# Substitutions in a nanobody designed against flagellin

The target was flagellin from Sphingomonadales, possibly a single domain of it: MLSSTDPHDAYHRVEFDARVKSASPAELVHICYDQLILSLSTALLAEQRQDSRLKSRSITRALTALMALQLGIDREHAMADLLSDFYGAAQRSILASSVKFDRECLIRIRDDFMELRAAFQL

The starting nanobody, numbered sequentially along its chain, was: QVQLQESGGGLVQAGGSLRLSCVASGRGFRFVTAVWFRQAPGKERKFVAAIILGATRYAESVKGRFTISRDNAKNTVHLQMNSLKPEDTAVYYCHSYDAIQLEDYWGKGTQVTVSS

Computed backbone of the complex, before any changes:
Amino acid sequence: MLSSTDPHDAYHRVEFDARVKSASPAELVHICYDQLILSLSTALLAEQRQDSRLKSRSITRALTALMALQLGIDREHAMADLLSDFYGAAQRSILASSVKFDRECLIRIRDDFMELRAAFQL
Amino acid sequence: QVQLQESGGGLVQAGGSLRLSCVASGRGFRFVTAVWFRQAPGKERKFVAAIILGATRYAESVKGRFTISRDNAKNTVHLQMNSLKPEDTAVYYCHSYDAIQLEDYWGKGTQVTVSS
């Protein structure tokens, strides 16, 4: 079966760094959260500096991180549908911002993922 | 280390209301995700409502009657249950999910009984 449900295969498609190949499932999720947050911060900075190439690249990296998170959801978990909706809403908003940049929206999304990341670092 | 404790269950007549609470304890634990499940006698445990930050989702059978909410200051999640029906009779379980560490936490449950 050639499935994208293997976490390592899904993350390979998004061209993350070499750590991805050796990471546990939880480590892969953590890497994607870090990458999403970093990419959104970089896009905000790039827009402020009128660096359209960096902005476009950063938005693409953010969307790629969200796609990996979406594909990594355990479909049998009770939270799967809510997580999928949550990640999907963020994906749609970031994609819309690639057409008409929305600074406040991207800040809100970044802050939400920062809050989730902080809550789970016990 | 993380412990969830439900309260607010009991016996109520059809049409009545109850408010369930789930308090989380554990150093550094923040109740940002929560799910309420219920299990009727002889049945499988079923999804009722979930919350992640401010986003909510409800089972169709409870939509419009139940409301899930968080009280971040008290590290507590609530389930407000209105217009109760005998079919709502079940043990209600509080659950939280760490979506990064991929870990589940469960309460011990609280009984809700709705009489006709």

All structures and binding effects described here were computed rather than measured.

## 1. Positions 52, 97 and 99

The first round put leucine in place of the binder's Ile52 in CDR2, with phenylalanine in place of Tyr97 and proline in place of Ala99 in CDR3. The variant's affinity was estimated to be higher than that of the starting design, and it became the running best. Leu52 kept target Leu82 and Phe86 but exchanged Leu116 for Met79 and Leu83. Phe97 still met target His77, Met79 and Leu83, and Pro99 still met Leu83 and Phe120. Binder Val2 also reached target Leu122, and binder Arg30 formed a backbone hydrogen bond with target Ala119. This round alone could not apportion the credit.

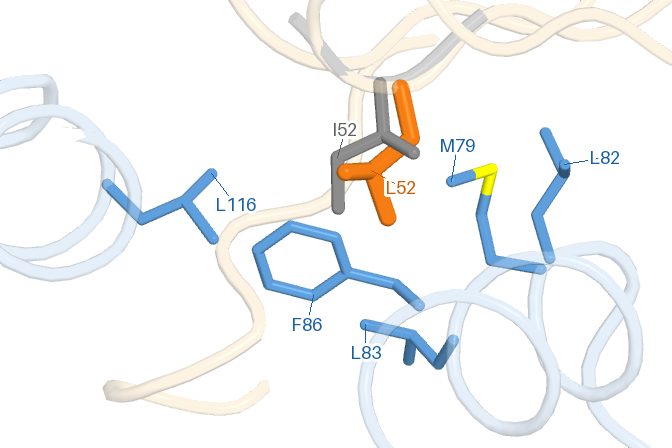
Leucine (orange) in place of Ile52 (gray), with target Met79, Leu82, Leu83, Phe86 and Leu116 (blue). The close-ups each come from a single predicted structure, whose polar contacts are dashed; the text counts only contacts that most of the models share.

## 2. Positions 51, 99 and 105

Tryptophan in place of Ile51 (CDR2), with serine in place of Pro99 and leucine in place of Tyr105 (both CDR3), made the nanobody a far poorer predicted binder than the running best. No reliable complex emerged. Pro99 had rested against target Leu83 and Phe120, while the other two had only grazed the target, but no single substitution could be blamed.

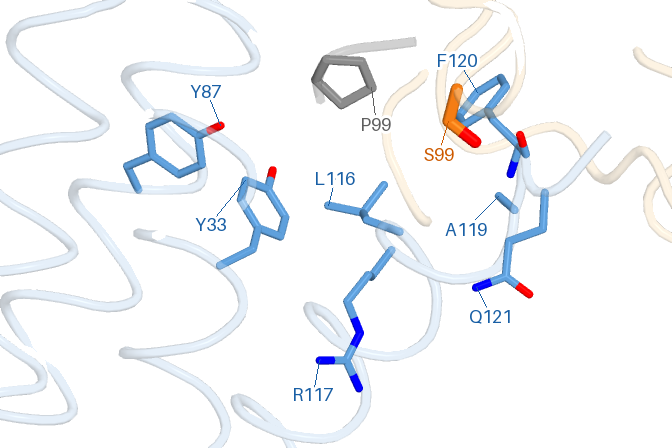
Serine in place of Pro99, overlaid on the earlier pose, near target Tyr33, Tyr87, Leu116 and Phe120.

## 3. Position 29

Leucine in place of Phe29 in CDR1 made for a worse predicted binder. Leucine still touched target Phe120, but binder Val2 lost target Leu122. Phenylalanine's flat ring may have fitted better against its aromatic neighbour.

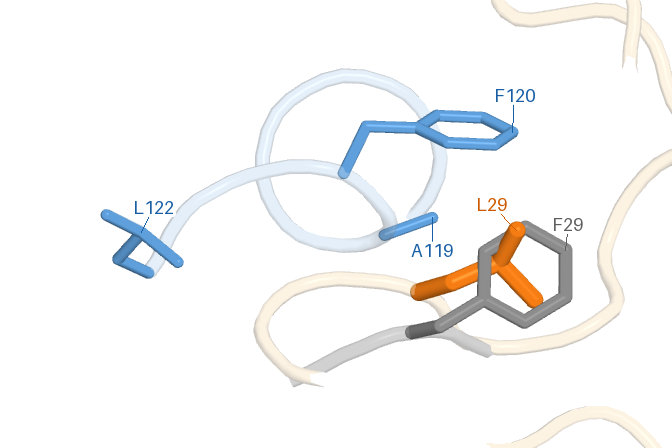
Leucine in place of Phe29, with target Ala119, Phe120 and Leu122.

## 4. Position 30

Predicted affinity with asparagine in place of Arg30 in CDR1 stood below that of the running best. Both the packing and the backbone hydrogen bond with target Ala119 survived, leaving the decline unexplained. Arginine's charge may have mattered, since it had paired with target Glu115 in the starting design.

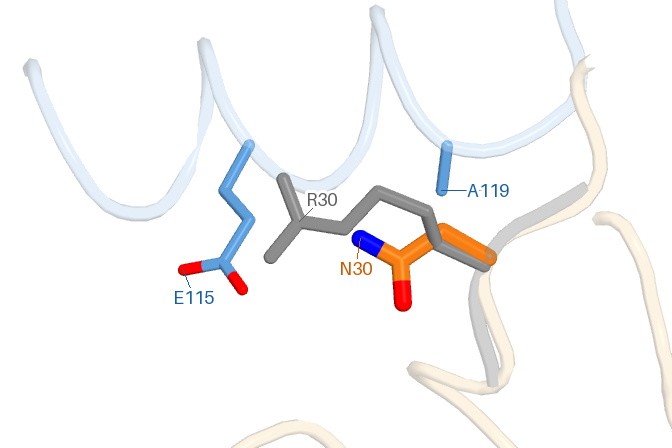
Asparagine in place of Arg30, with target Glu115 and Ala119.

## 5. Position 99

With tyrosine in place of Pro99 in CDR3, affinity was estimated to be far lower than that of the running best. Tyrosine kept target Leu83 but lost Phe120. A site that had accommodated alanine and proline probably had little room for a large ring.

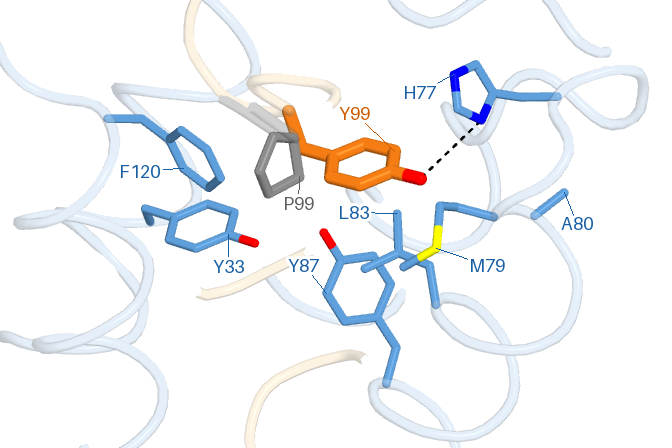
Tyrosine in place of Pro99, near target Tyr33, Leu83, Tyr87 and Phe120.

## 6. Position 52

Relative to the running best, methionine in place of Leu52 in CDR2 made the nanobody a much poorer predicted binder. Methionine retained target Leu83 and Phe86 but traded Met79 and Leu82 for Leu116, which binder Val32 lost. Hydrophobicity alone was apparently insufficient, and the unbranched chain may have filled the site less well.

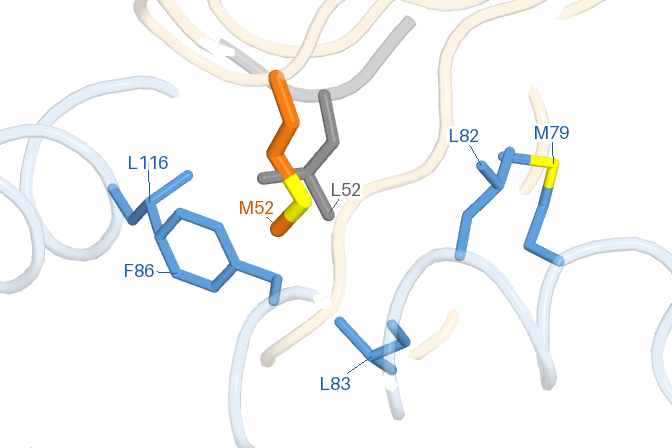
Methionine in place of Leu52, with target Met79, Leu82, Leu83, Phe86 and Leu116.

## 7. Position 32

Tyrosine in place of Val32 in CDR1 made for a far worse binder in the predictions. Valine had nestled among target Glu115, Leu116, Ala119 and Phe120; tyrosine kept only Ala119, and binder Leu53 also lost target Glu115. The ring was probably too bulky to sit against this helix.

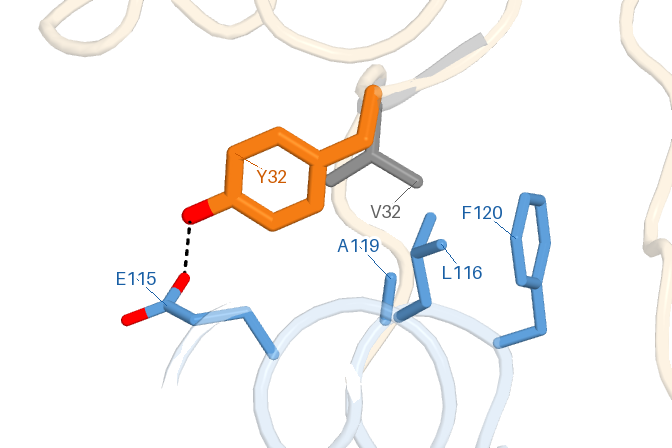
Tyrosine in place of Val32, with target Glu115, Leu116, Ala119 and Phe120.

## 8. Positions 29, 57 and 98

This round combined tryptophan in place of Phe29 (CDR1) with asparagine in place of both Arg57 (CDR2) and Asp98 (CDR3). Computed affinity stood below that of the running best. Trp29 and Asn98 still touched target Phe120. Asn57 kept target Leu82 but lacked arginine's salt bridge with Asp81, and binder Val2 lost target Leu122. The missing charge pair was a plausible cause, though never tested alone.

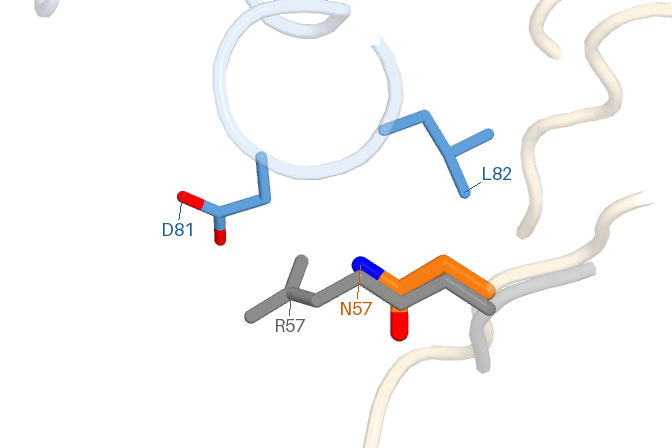
Asparagine in place of Arg57, with target Asp81 and Leu82.

## 9. Position 51

With asparagine in place of Ile51 in CDR2, affinity was estimated to be lower than that of the running best. Isoleucine had only brushed target Met79 and Leu82, and asparagine made no lasting contact. Yet binder Leu52 lost target Met79 and Leu83, and binder Arg57 lost its packing against target Asp81. Ile51 therefore seemed to hold its neighbours in position.

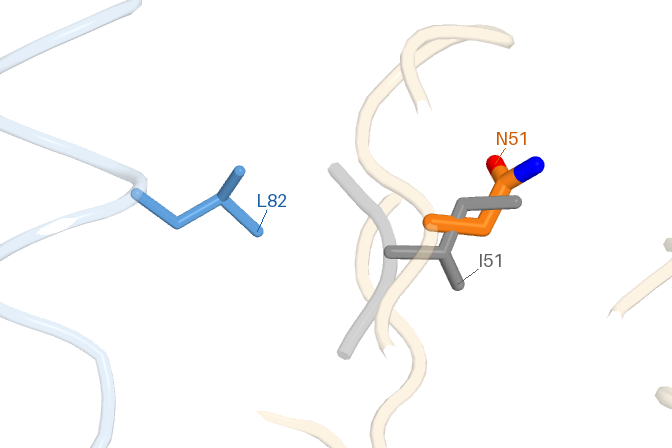
Asparagine in place of Ile51, with target Leu82.

## 10. Position 98

Valine in place of Asp98 in CDR3 made the nanobody a far poorer predicted binder than the running best. Valine still touched target Phe120, which binder Thr33 now also reached. However, binder Val2 lost target Leu122, Phe29 lost Phe120, and Arg30 lost its hydrogen bond with Ala119. Aspartate may have supported the loop arrangement around the target's C-terminal end.

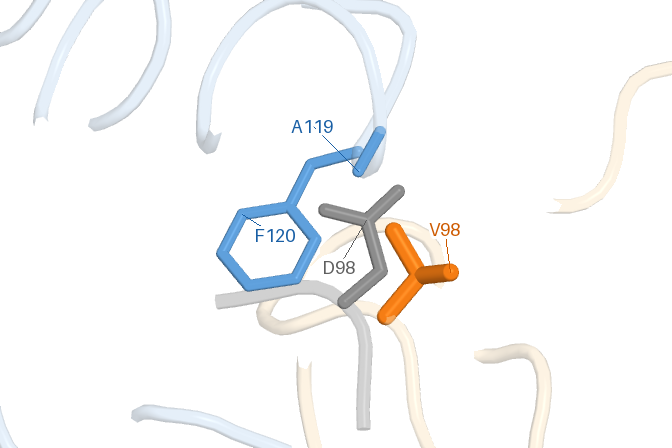
Valine in place of Asp98, with target Ala119 and Phe120.

## 11. Position 52

Isoleucine in place of Leu52, restoring the original CDR2 residue, made for a worse predicted binder. It again contacted target Leu82, Phe86 and Leu116 but not Met79 or Leu83, and binder Pro99 lost target Leu83. This isolated a benefit of leucine, whose branching farther from the backbone apparently suited the site.

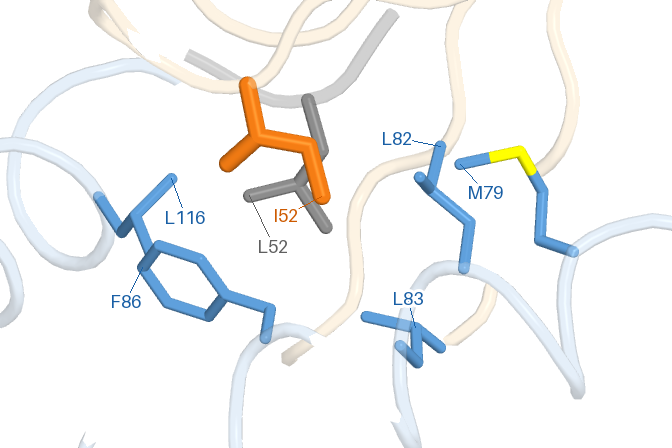
Isoleucine in place of Leu52, with target Met79, Leu82, Leu83, Phe86 and Leu116.

## 12. Position 101

Modelled affinity with glycine in place of Gln101 in CDR3 stood far below that of the running best. Glutamine had only skimmed target Ala26 and His30, and glycine made no persistent contact. Binder Ile100 gained target Ala26, but the contacts of binder Val2 and Phe29 and the Arg30 hydrogen bond disappeared, as in round 10. Glycine's flexibility may have unsettled the loop.

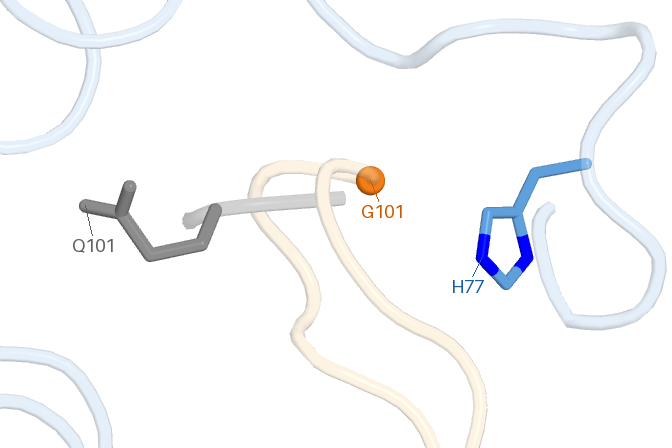
Glycine in place of Gln101, with the earlier binder overlaid on the new pose, near target His77.

## 13. Position 103

With leucine in place of Glu103 in CDR3, affinity was estimated to be higher than that of the running best, and the substitution was carried forward. Neither residue touched the target consistently, although binder Val35 gained target Ala78. The effect was presumably indirect, perhaps through loop shape or the removal of a negative charge.

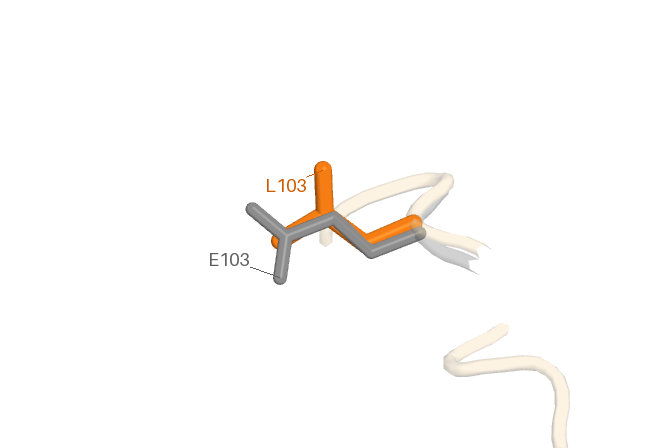
Leucine in place of Glu103, with no target residue close enough to be drawn.

## 14. Position 99

Relative to the running best, tryptophan in place of Pro99 in CDR3 made the nanobody a much poorer predicted binder. Tryptophan kept target Leu83 and Phe120, added Leu116, and hydrogen-bonded to Tyr33 and Tyr87; binder Ile100 also reached target Phe120. However, binder Val2, Phe29 and Arg30 suffered the same losses as in round 10. As with tyrosine, bulk probably disturbed the fit, outweighing any new contacts.

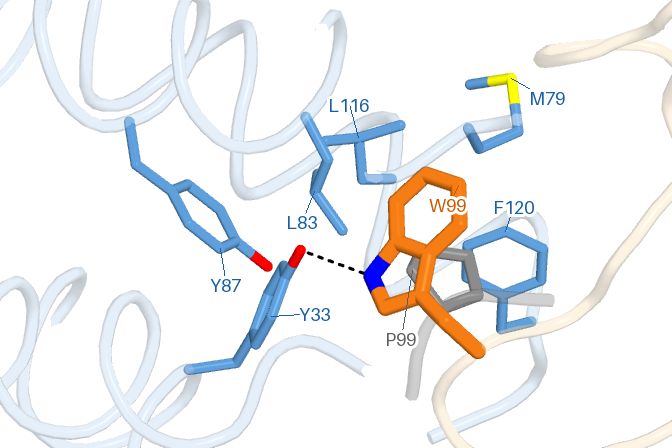
Tryptophan in place of Pro99, near target Tyr33, Leu83, Tyr87, Leu116 and Phe120.

## 15. Position 55

Arginine in place of Ala55 in CDR2 made for a better predicted binder, and this variant became the running best. Alanine had scarcely reached target Leu82, whereas arginine lay against Phe86. Its long side chain can cover an aromatic ring, and its charge may have suited nearby target Asp85, although no salt bridge appeared.

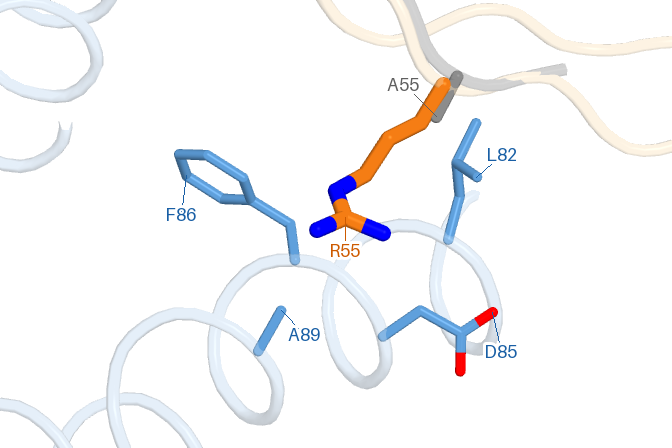
Arginine in place of Ala55, with target Leu82, Asp85, Phe86 and Ala89.

## 16. Position 97

Predicted affinity with leucine in place of Phe97 in CDR3 stood far below that of the running best. Leucine kept target His77 but lost Met79 and Leu83, which both aromatic residues had reached, suggesting that a ring was needed to span them. Binder Pro99 lost target Leu83 and Val2 lost Leu122. A new salt bridge between binder Arg70 and target Glu115 did not compensate.

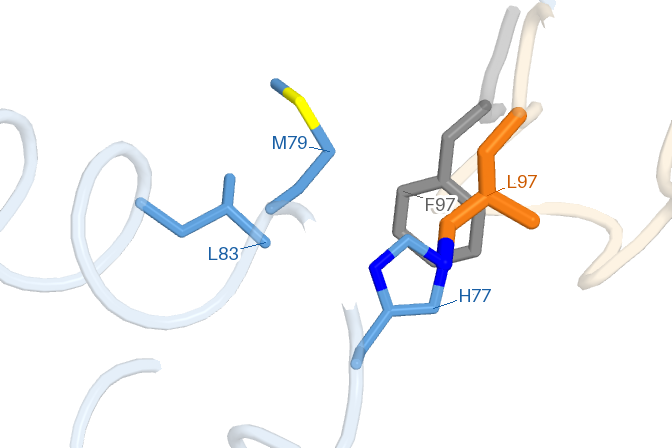
Leucine in place of Phe97, with target His77, Met79 and Leu83.

## 17. Position 28

With leucine in place of Gly28 in CDR1, affinity was estimated to be close to that of the running best, which was retained. Both residues merely grazed the target's C-terminal end. Binder Tyr105 gained target Phe120 while Val2 lost Leu122, suggesting that the latter contact was not essential by itself.

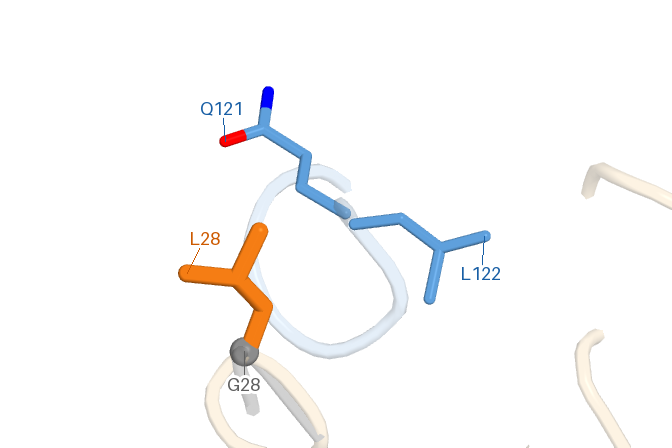
Leucine in place of Gly28, with target Gln121 and Leu122.

## The final design and what the target favored

The best design overall came from round 15 and carried Leu52, Arg55, Phe97, Pro99 and Leu103. Its interface was modelled confidently, and its predicted binding was far better than that of the starting design.

Its sequence was: QVQLQESGGGLVQAGGSLRLSCVASGRGFRFVTAVWFRQAPGKERKFVAAILLGRTRYAESVKGRFTISRDNAKNTVHLQMNSLKPEDTAVYYCHSFDPIQLLDYWGKGTQVTVSS

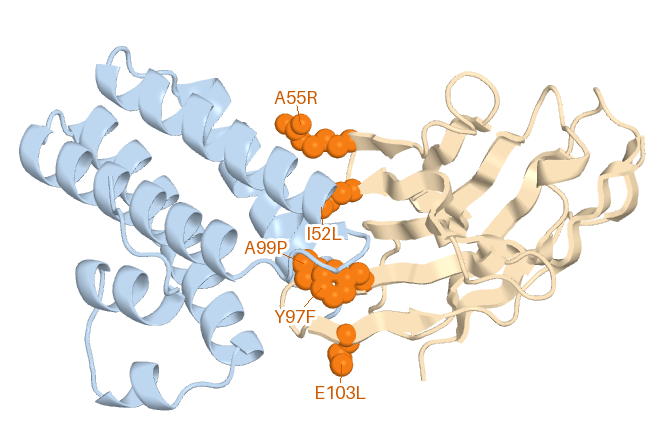
The final complex, with the target pale blue, the binder pale orange and the substituted side chains as orange spheres.

The predictions favored closely fitted nonpolar side chains against target Met79, Leu82, Leu83, Phe86, Leu116 and Phe120. On the binder, these were leucine at 52, an aromatic ring at 97, phenylalanine at 29, and compact residues at 32 and 99. Binder Leu53, Ile100, Leu102 and Asp104 extended the interface but were never varied. Around this core, the predictions preferred arginine at 30, 55 and possibly 57, near acidic target residues. They also favored Ile51, Asp98, Gln101 and Leu103, probably for supporting the loops.

The predictions disfavored large rings at 32 or 99, methionine or isoleucine at 52, leucine at 29 or 97, asparagine at 30 or 51, valine at 98 and glycine at 101. Above all, they favored preserving the fit against the target's Met79–Leu83 patch and around Ala119 and Phe120 over adding contacts at its expense.